The target is the DUF3194 domain-containing protein from Haloprofundus.

Target sequence: MSVQKLPSVSASADLTVFVSRDASGDLRTAVRERLRKLDGVTNVEAFELCGLRPGLNDLTVEVRATLVVELDVDAGEGATARRDAAALEAQLLDSFGVKRASVVSEVRDVRDA

Starting nanobody (both chains are numbered sequentially): EVQLVESGGGLVQAGGSLRLSCAASGFTVEGRTMGWYRQAPGKQRVVVASINVSGSTNYANSVKGRFTISRDNAKNTVYLQMNSLKPEDTAVYYCARKQFKDGRMQWSWGQGTQVTVSS

Predicted structure:
């Protein structure tokens, strides 16, 4: 019997993330790697850098990203767009290196092909 | 369904070692922050160790230098290597994952495995 997976969703979010100062030569690559390491993120479909603020030991980067995320909710339990958006925001915000997270699109289920 | 199954507990003399295993199903440990909690008799359940998506670890002060959390993504399994065990480490140990519940992210855990350290 196959094990039931957590739902996978796609959404766009505005994120404020910290990125290591070691990434001085290729900021886009450093940001993409940070995004791929957020809890449950399986794919980064697109992102745009919206702002940059240097800090003492790292960079604070404002990013608009479209992400595919394995969402940590119970499948089939009264799923709503509001619940899924709230869960996604909470999961992204709880990830290491994320200061702010706001879902700005509809959250769409992504079916495995 | 999501399941966490702990194993590897037992009785061990002080100074000894044990390795706990947490077999996960229903989700992929590689993409998740995972942790170990313990509950000593008459005490509250407390965090012992955690490992995030990037592999960075965090430990309670009482176990630093003695315990190591790790994972094997191919086996979808998380480990807690416990060395230099003390009677104070006697507890039920729980594998834990983050879950969205009641409007926030919070830890949830399995049934636990007993570790008893005798002097």
């Amino acid at each position: 019997m196959s094990v039931q997976k957590l739902p996978s969703v796609s959404a766009s979010a505005d994120l404020t993330v910290f990125v290591s100062r070691d990434a001085s030569g290729d900021l886009r690559t450093a940001v993409r790697e940070r995004l791929r390491k957020l809890d449950g993120v399986t794919n980064v479909e697109a992102f745009e850098l919206c702002g940059l603020r240097p800090g003492l030991n790292d960079l604070t980067v404002e990013v608009r990203a479209t992400l595919v995320v394995e969402l940590d909710v119970d499948a089939g339990e009264g799923a709503t767009a509001r619940r899924d958006a709230a869960a996604l925001e909470a999961q992204l915000l709880d990830s290491f290196g994320v200061k702010r997270a706001s879902v700005v699109s509809e959250v769409r289920d992504v079916r495995d092909a | 369904e999501v399941q966490l199954v702990e194993s590897g507990g037992g009785l061990v003399q002080a100074g000894g070692s044990l390795r706990l295993s947490c077999a996960a199903s229903g989700f992929t440990v590689e993409g998740r922050t995972m942790g170990w909690y313990r509950q000593a008799p008459g005490k509250q359940r407390v965090v012992v160790a955690s490992i995030n998506v990037s592999g960075s670890t965090n430990y309670a002060n009482s176990v630093k230098g003695r315990f190591t959390i790790s994972r094997d993504n191919a086996k979808n399994t998380v480990y807690l290597q416990m060395n230099s065990l003390k009677p104070e480490d006697t507890a039920v140990y729980y594998c834990a994952r983050k879950q969205f519940k009641d409007g926030r992210m919070q830890w949830s855990w399995g049934q636990g495995t007993q570790v008893t350290v005798s002097s």

All structures and effects on binding described here are computed, not measured.

## Variant 1

Q: How does G26S/V53L, in the binder's CDR1 and CDR2, compare with the starting design?

A: Predicted affinity decreases, so the start remains the incumbent. Binder G26 has no steady partner, while V53 rests against target D39. The variant cannot be placed reliably, and neither change can be singled out.

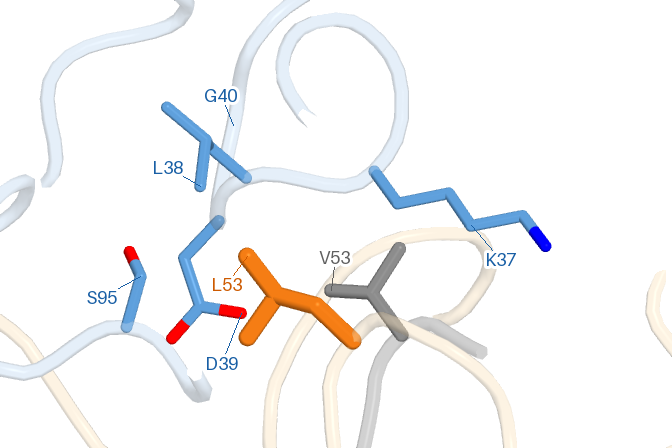
V53L overlaid on the starting pose near target K37 and D39, with the old side chain gray, the new one orange and target residues blue. Dashes in these pictures mark polar contacts in a single prediction; the text goes by what most predictions agree on, which may be fewer bonds.

## Variant 2

Q: What does G31Q/R32N do in CDR1?

A: Predicted affinity decreases sharply, and no dependable pose emerges. Binder G31 has no lasting contact, but R32 lies against target L6 and D72. Losing a long, positive side chain beside an aspartate may be the cost, though G31Q could contribute.

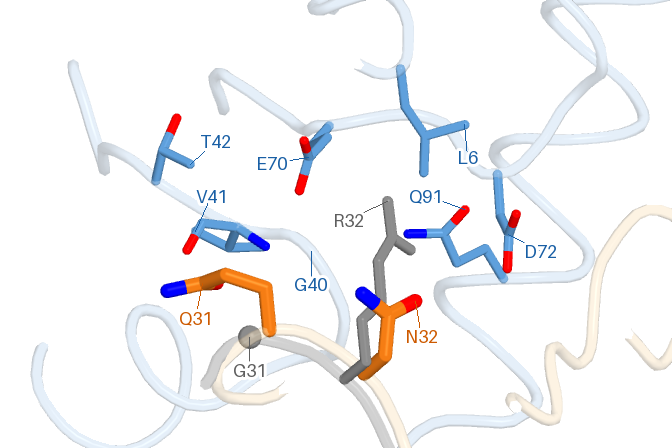
G31Q/R32N overlaid on the incumbent's pose near target L6, G40 and D72.

## Variant 3

Q: How does T33P/S54R, spanning CDR1 and CDR2, fare?

A: It is expected to be a much stronger binder and becomes the incumbent. Binder T33 only grazes target D39, whereas proline settles against it. Binder S54 has no steady partner, whereas arginine reaches target F96, despite nearing the similarly charged target R34. Elsewhere, binder V2 and G26 engage target L6, and binder R32 loses its packing against target D72. The added contacts plausibly explain the gain, with neither change isolated.

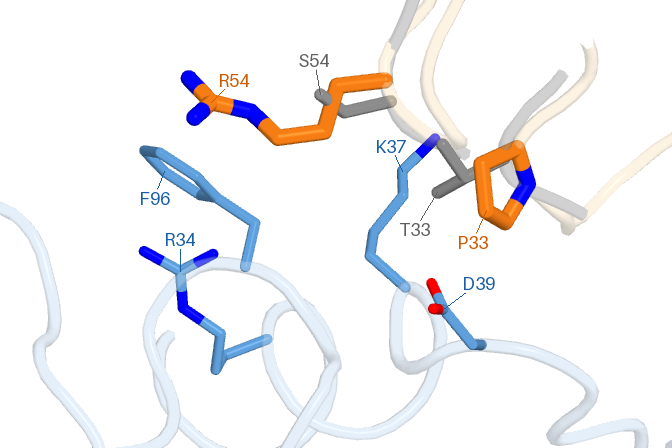
T33P/S54R with target R34, K37, D39 and F96.

## Variant 4

Q: What follows from adding G31I/N52R in the same two loops?

A: Predicted affinity increases, and both changes are carried forward. Binder I31 keeps the backbone hydrogen bond that glycine now makes to target G40 and adds packing against G40 and E70. Binder R52 reaches target F96, where asparagine had no regular contact. Binder E1 and T28 also gain hydrogen bonds to target Q4 and E70, respectively. Either larger side chain may help by filling unused space.

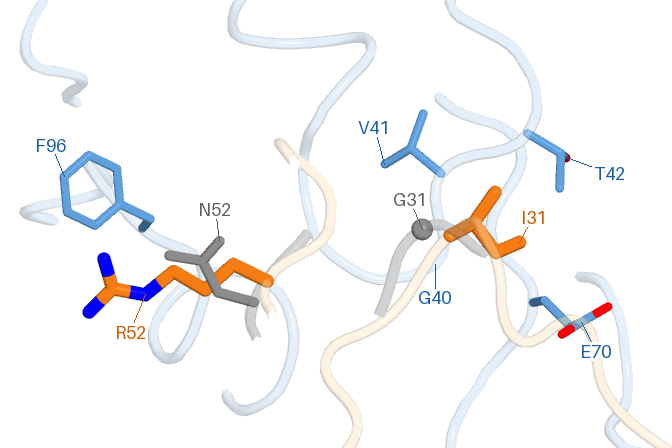
G31I/N52R with target G40, E70 and F96.

## Variant 5

Q: What happens with R52W/R54L in CDR2?

A: A much weaker binder is expected, with an uncertain pose. In the incumbent, R52 lies against target F96, and R54 against target K37, near target R34. Removing positive charge here might seem helpful, but the arginines' reach and flexibility may suit this surface better than hydrophobic bulk.

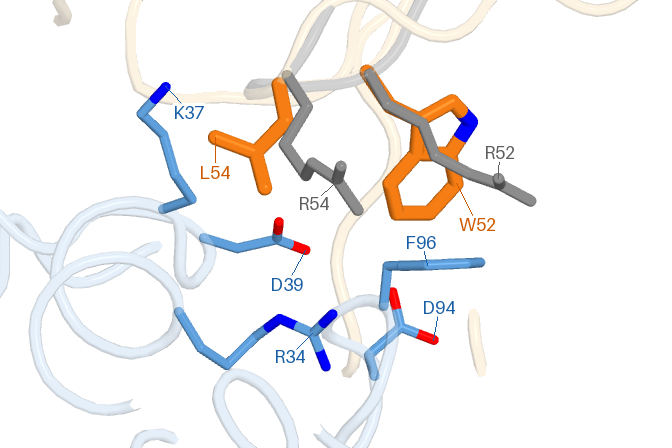
R52W/R54L overlaid on the incumbent's pose near target R34, K37 and F96.

## Variant 6

Q: How does F100Y/M105W in CDR3 affect the prediction?

A: Predicted affinity decreases greatly. Binder F100 covers target D72, A86, A87 and A90, while binder M105 meets target A90, Q91 and D94. This largely helical patch may leave little room for an added hydroxyl or a bulky indole, although there is no trustworthy pose to confirm it.

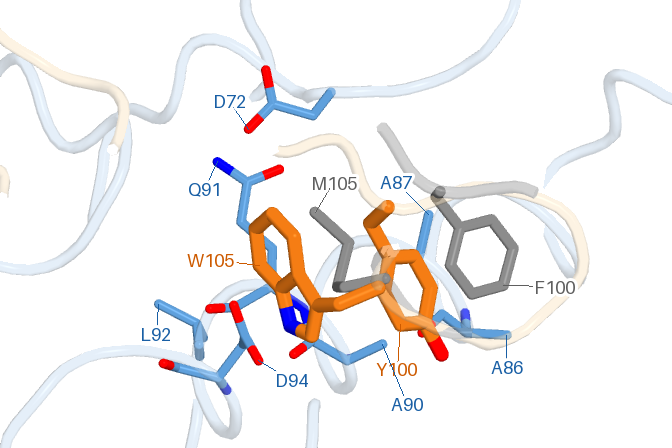
F100Y/M105W overlaid on the incumbent's pose near target A87, A90 and D94.

## Variant 7

Q: What is the effect of Q99A alone in CDR3?

A: Predicted affinity increases, making this the incumbent. The binder's glutamine only brushes target D72, and alanine is similarly light on D72, V73 and D74. However, binder R97 and F100 gain hydrogen bonds to the backbone of target V73 and D74, respectively, and binder V2 meets target K5. The smaller residue probably lets CDR3 settle closer to the target loop.

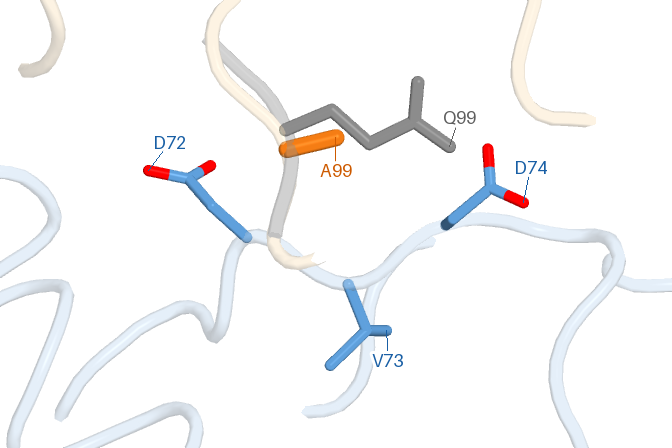
Q99A with target D72, V73 and D74.

## Variant 8

Q: Where does I31E/K98D, in CDR1 and CDR3, rank?

A: It is expected to be a far weaker binder, and its placement is unresolved. The incumbent's I31 touches target G40 and E70, and its K98 forms a salt bridge with target D94. Each change would put negative charge beside an acidic residue, so repulsion is a likely cause.

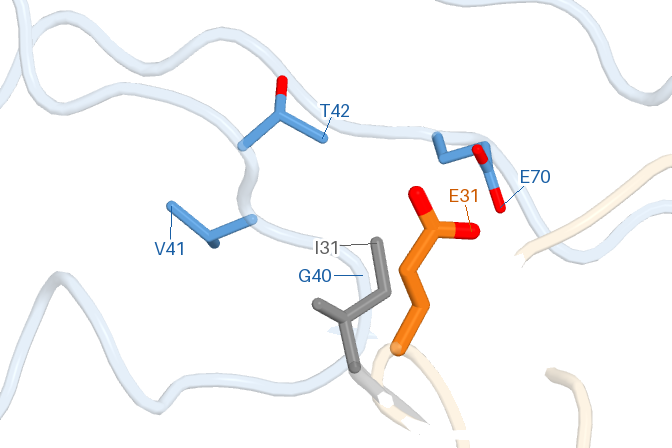
I31E overlaid on the incumbent's pose near target G40 and E70.

## Variant 9

Q: What does S108H do in CDR3?

A: Predicted affinity is essentially unchanged, and the incumbent keeps serine. Histidine reaches target D74, where serine has no stable contact, and binder K98 adds packing against target D94. These extra contacts bring no evident benefit.

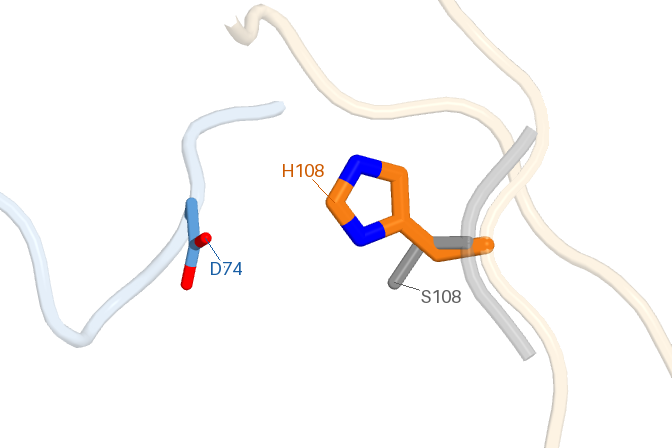
S108H with target D74.

## Variant 10

Q: How does I31H/M105T, in CDR1 and CDR3, compare?

A: There is a large decrease in predicted affinity, with no reliable pose. Binder I31 sits against target G40 and E70, and binder M105 now spans target D72, A90, Q91 and D94. Threonine may be too short for that span, and histidine may fit less well than isoleucine.

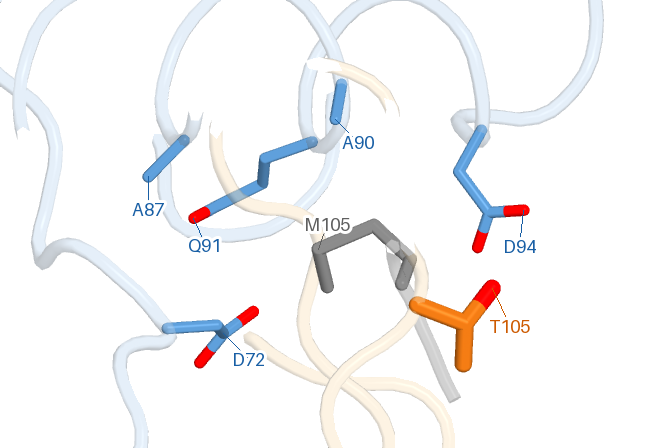
M105T overlaid on the incumbent's pose near target D72, A90, Q91 and D94.

## Variant 11

Q: What comes of I31Y alone in CDR1?

A: A weaker binder is expected. Tyrosine retains the backbone hydrogen bond and packing with target G40, but leans on target T42 instead of E70. Binder D102 also loses its proximity to the like-charged target E77, without rescuing the result. The more compact isoleucine seems to fit better beside target E70.

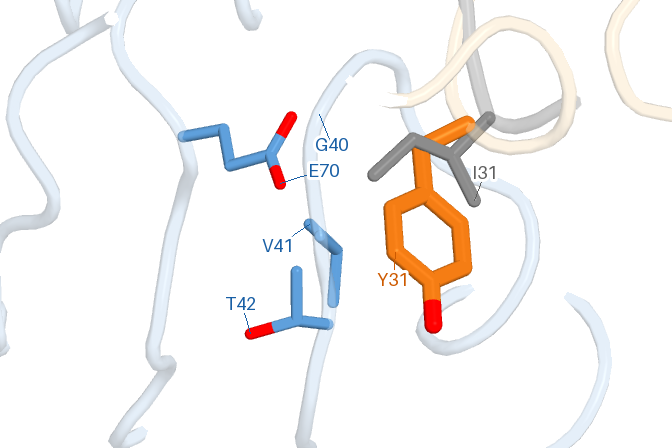
I31Y with target G40, T42 and E70.

## Variant 12

Q: How does the design respond to A99F/M105W in CDR3?

A: Predicted affinity decreases steeply, leaving the pose in doubt. Binder A99 skims target D72, V73 and D74, while binder M105 lies between target D72 and the helix around A90. Either larger ring could crowd the interface. Both variants containing M105W fare badly, but it is never tested alone.

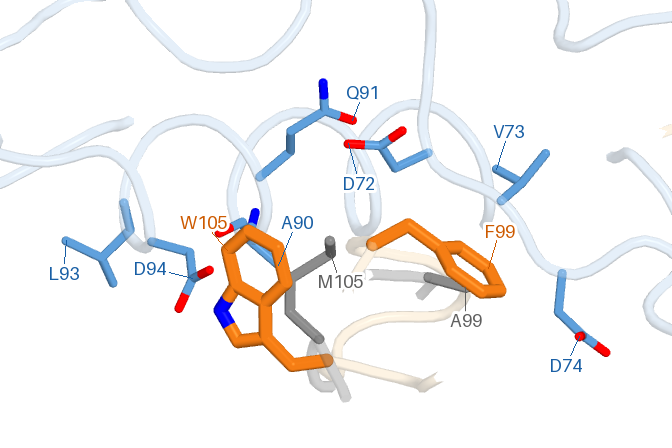
A99F/M105W overlaid on the incumbent's pose near target D72, D74 and A90.

## Variant 13

Q: What is predicted for R32S/R97P, in CDR1 and CDR3?

A: This is expected to be a much weaker binder, with no settled pose. Binder R32 now forms salt bridges with target E70 and D72 and a hydrogen bond to the E70 backbone. Binder R97 bonds to the backbone of target V73. Neither replacement offers arginine's charge or reach, and proline may also distort CDR3.

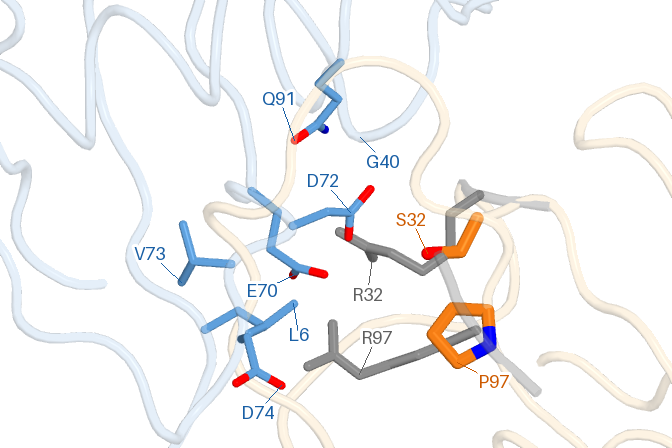
R32S/R97P overlaid on the incumbent's pose near target E70, D72 and V73.

## Variant 14

Q: How does V53Y/F100H, in CDR2 and CDR3, perform?

A: Predicted affinity decreases greatly, and the complex cannot be modelled with confidence. Binder V53 now touches target K37. Binder F100 makes backbone hydrogen bonds with target D72 and D74 and covers A86, A87 and A90. Polar histidine probably suits those alanines poorly, and tyrosine may be too large at position 53.

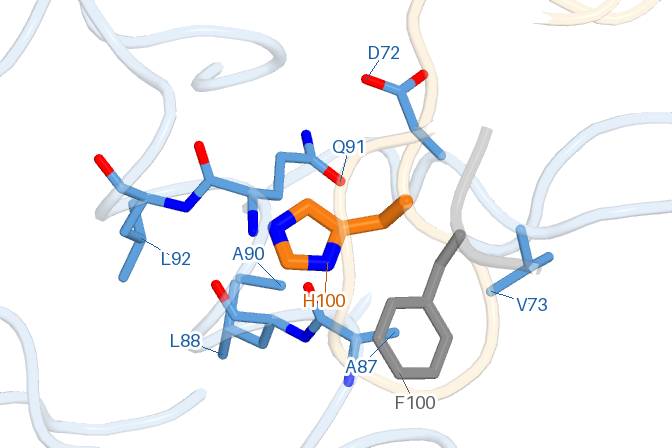
F100H overlaid on the incumbent's pose near target D72, A87 and A90.

## Variant 15

Q: What results from R32I/P33Y in CDR1?

A: The prediction is a far weaker binder of uncertain placement. Isoleucine cannot reproduce binder R32's salt bridges to target E70 and D72, and tyrosine replaces the compact proline lying against target D39. Either loss could matter.

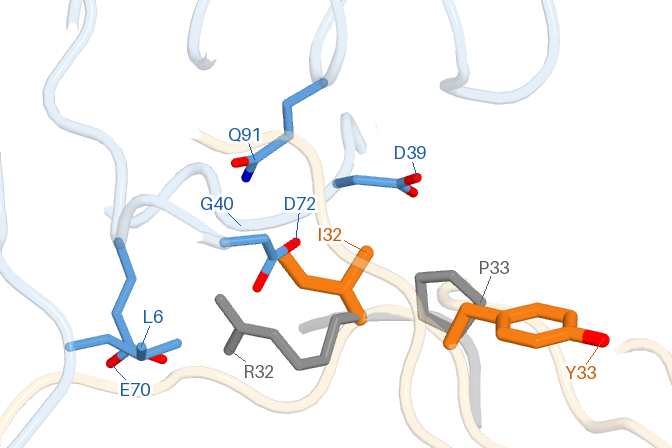
R32I/P33Y overlaid on the incumbent's pose near target D39, E70 and D72.

## Variant 16

Q: What does F27N/R54F do in CDR1 and CDR2?

A: Predicted affinity decreases sharply, and no convincing pose is found. Binder F27 rests on target L6, a hydrophobic pairing that asparagine would probably weaken. Binder R54 lies along target K37 near R34, and phenylalanine may not reproduce that fit. The two effects cannot be separated.

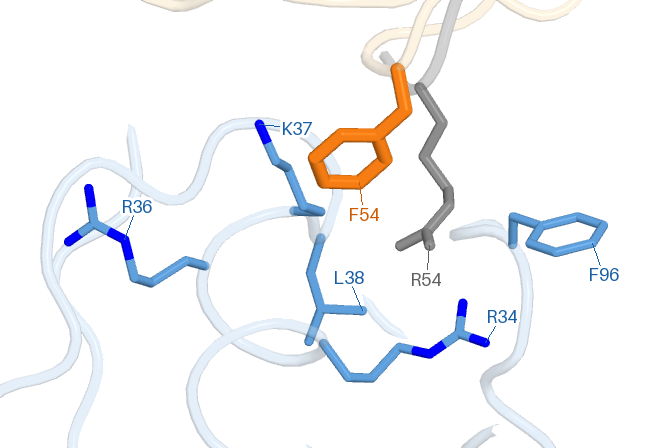
R54F overlaid on the incumbent's pose near target R34 and K37.

## What the predictions favor

The top-ranked design is variant 7, which carries G31I/T33P/N52R/S54R/Q99A and is expected to be a much stronger binder than the start.

Its sequence: EVQLVESGGGLVQAGGSLRLSCAASGFTVEIRPMGWYRQAPGKQRVVVASIRVRGSTNYANSVKGRFTISRDNAKNTVYLQMNSLKPEDTAVYYCARKAFKDGRMQWSWGQGTQVTVSS

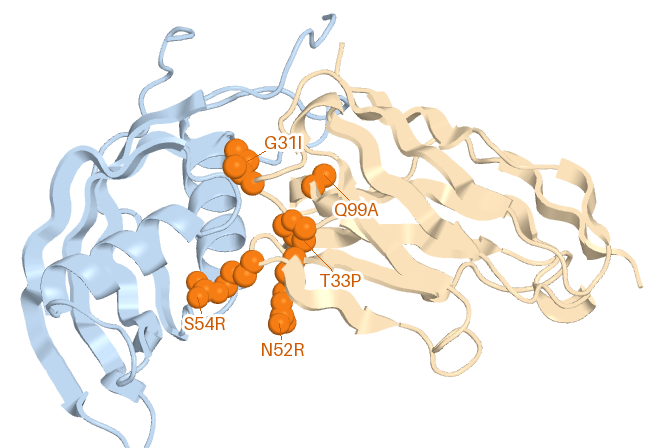
The final complex, with the target pale blue, the binder pale orange and side chains that differ from the start as orange spheres.

In CDR1, the predictions favor hydrophobic F27 against target L6, branched I31 beside target G40 and E70, positive R32 between target E70 and D72, and compact P33 on target D39. In CDR2, they favor long arginines at 52 and 54 flanking a small V53, together covering target F96 and K37.

In CDR3, they favor R97 bonding to the backbone of target V73, positive K98 opposite target D94, and a small residue at 99. Nonpolar F100 and flexible M105 on the binder cover the target helix around A90.

Variants rank lower when they put acidic residues opposite target E70 and D94, remove the binder's interface arginines, or change the size or polarity of binder positions 100 and 105. Most of these preferences rest on paired changes. Only alanine over glutamine at 99 and isoleucine over tyrosine at 31 are isolated.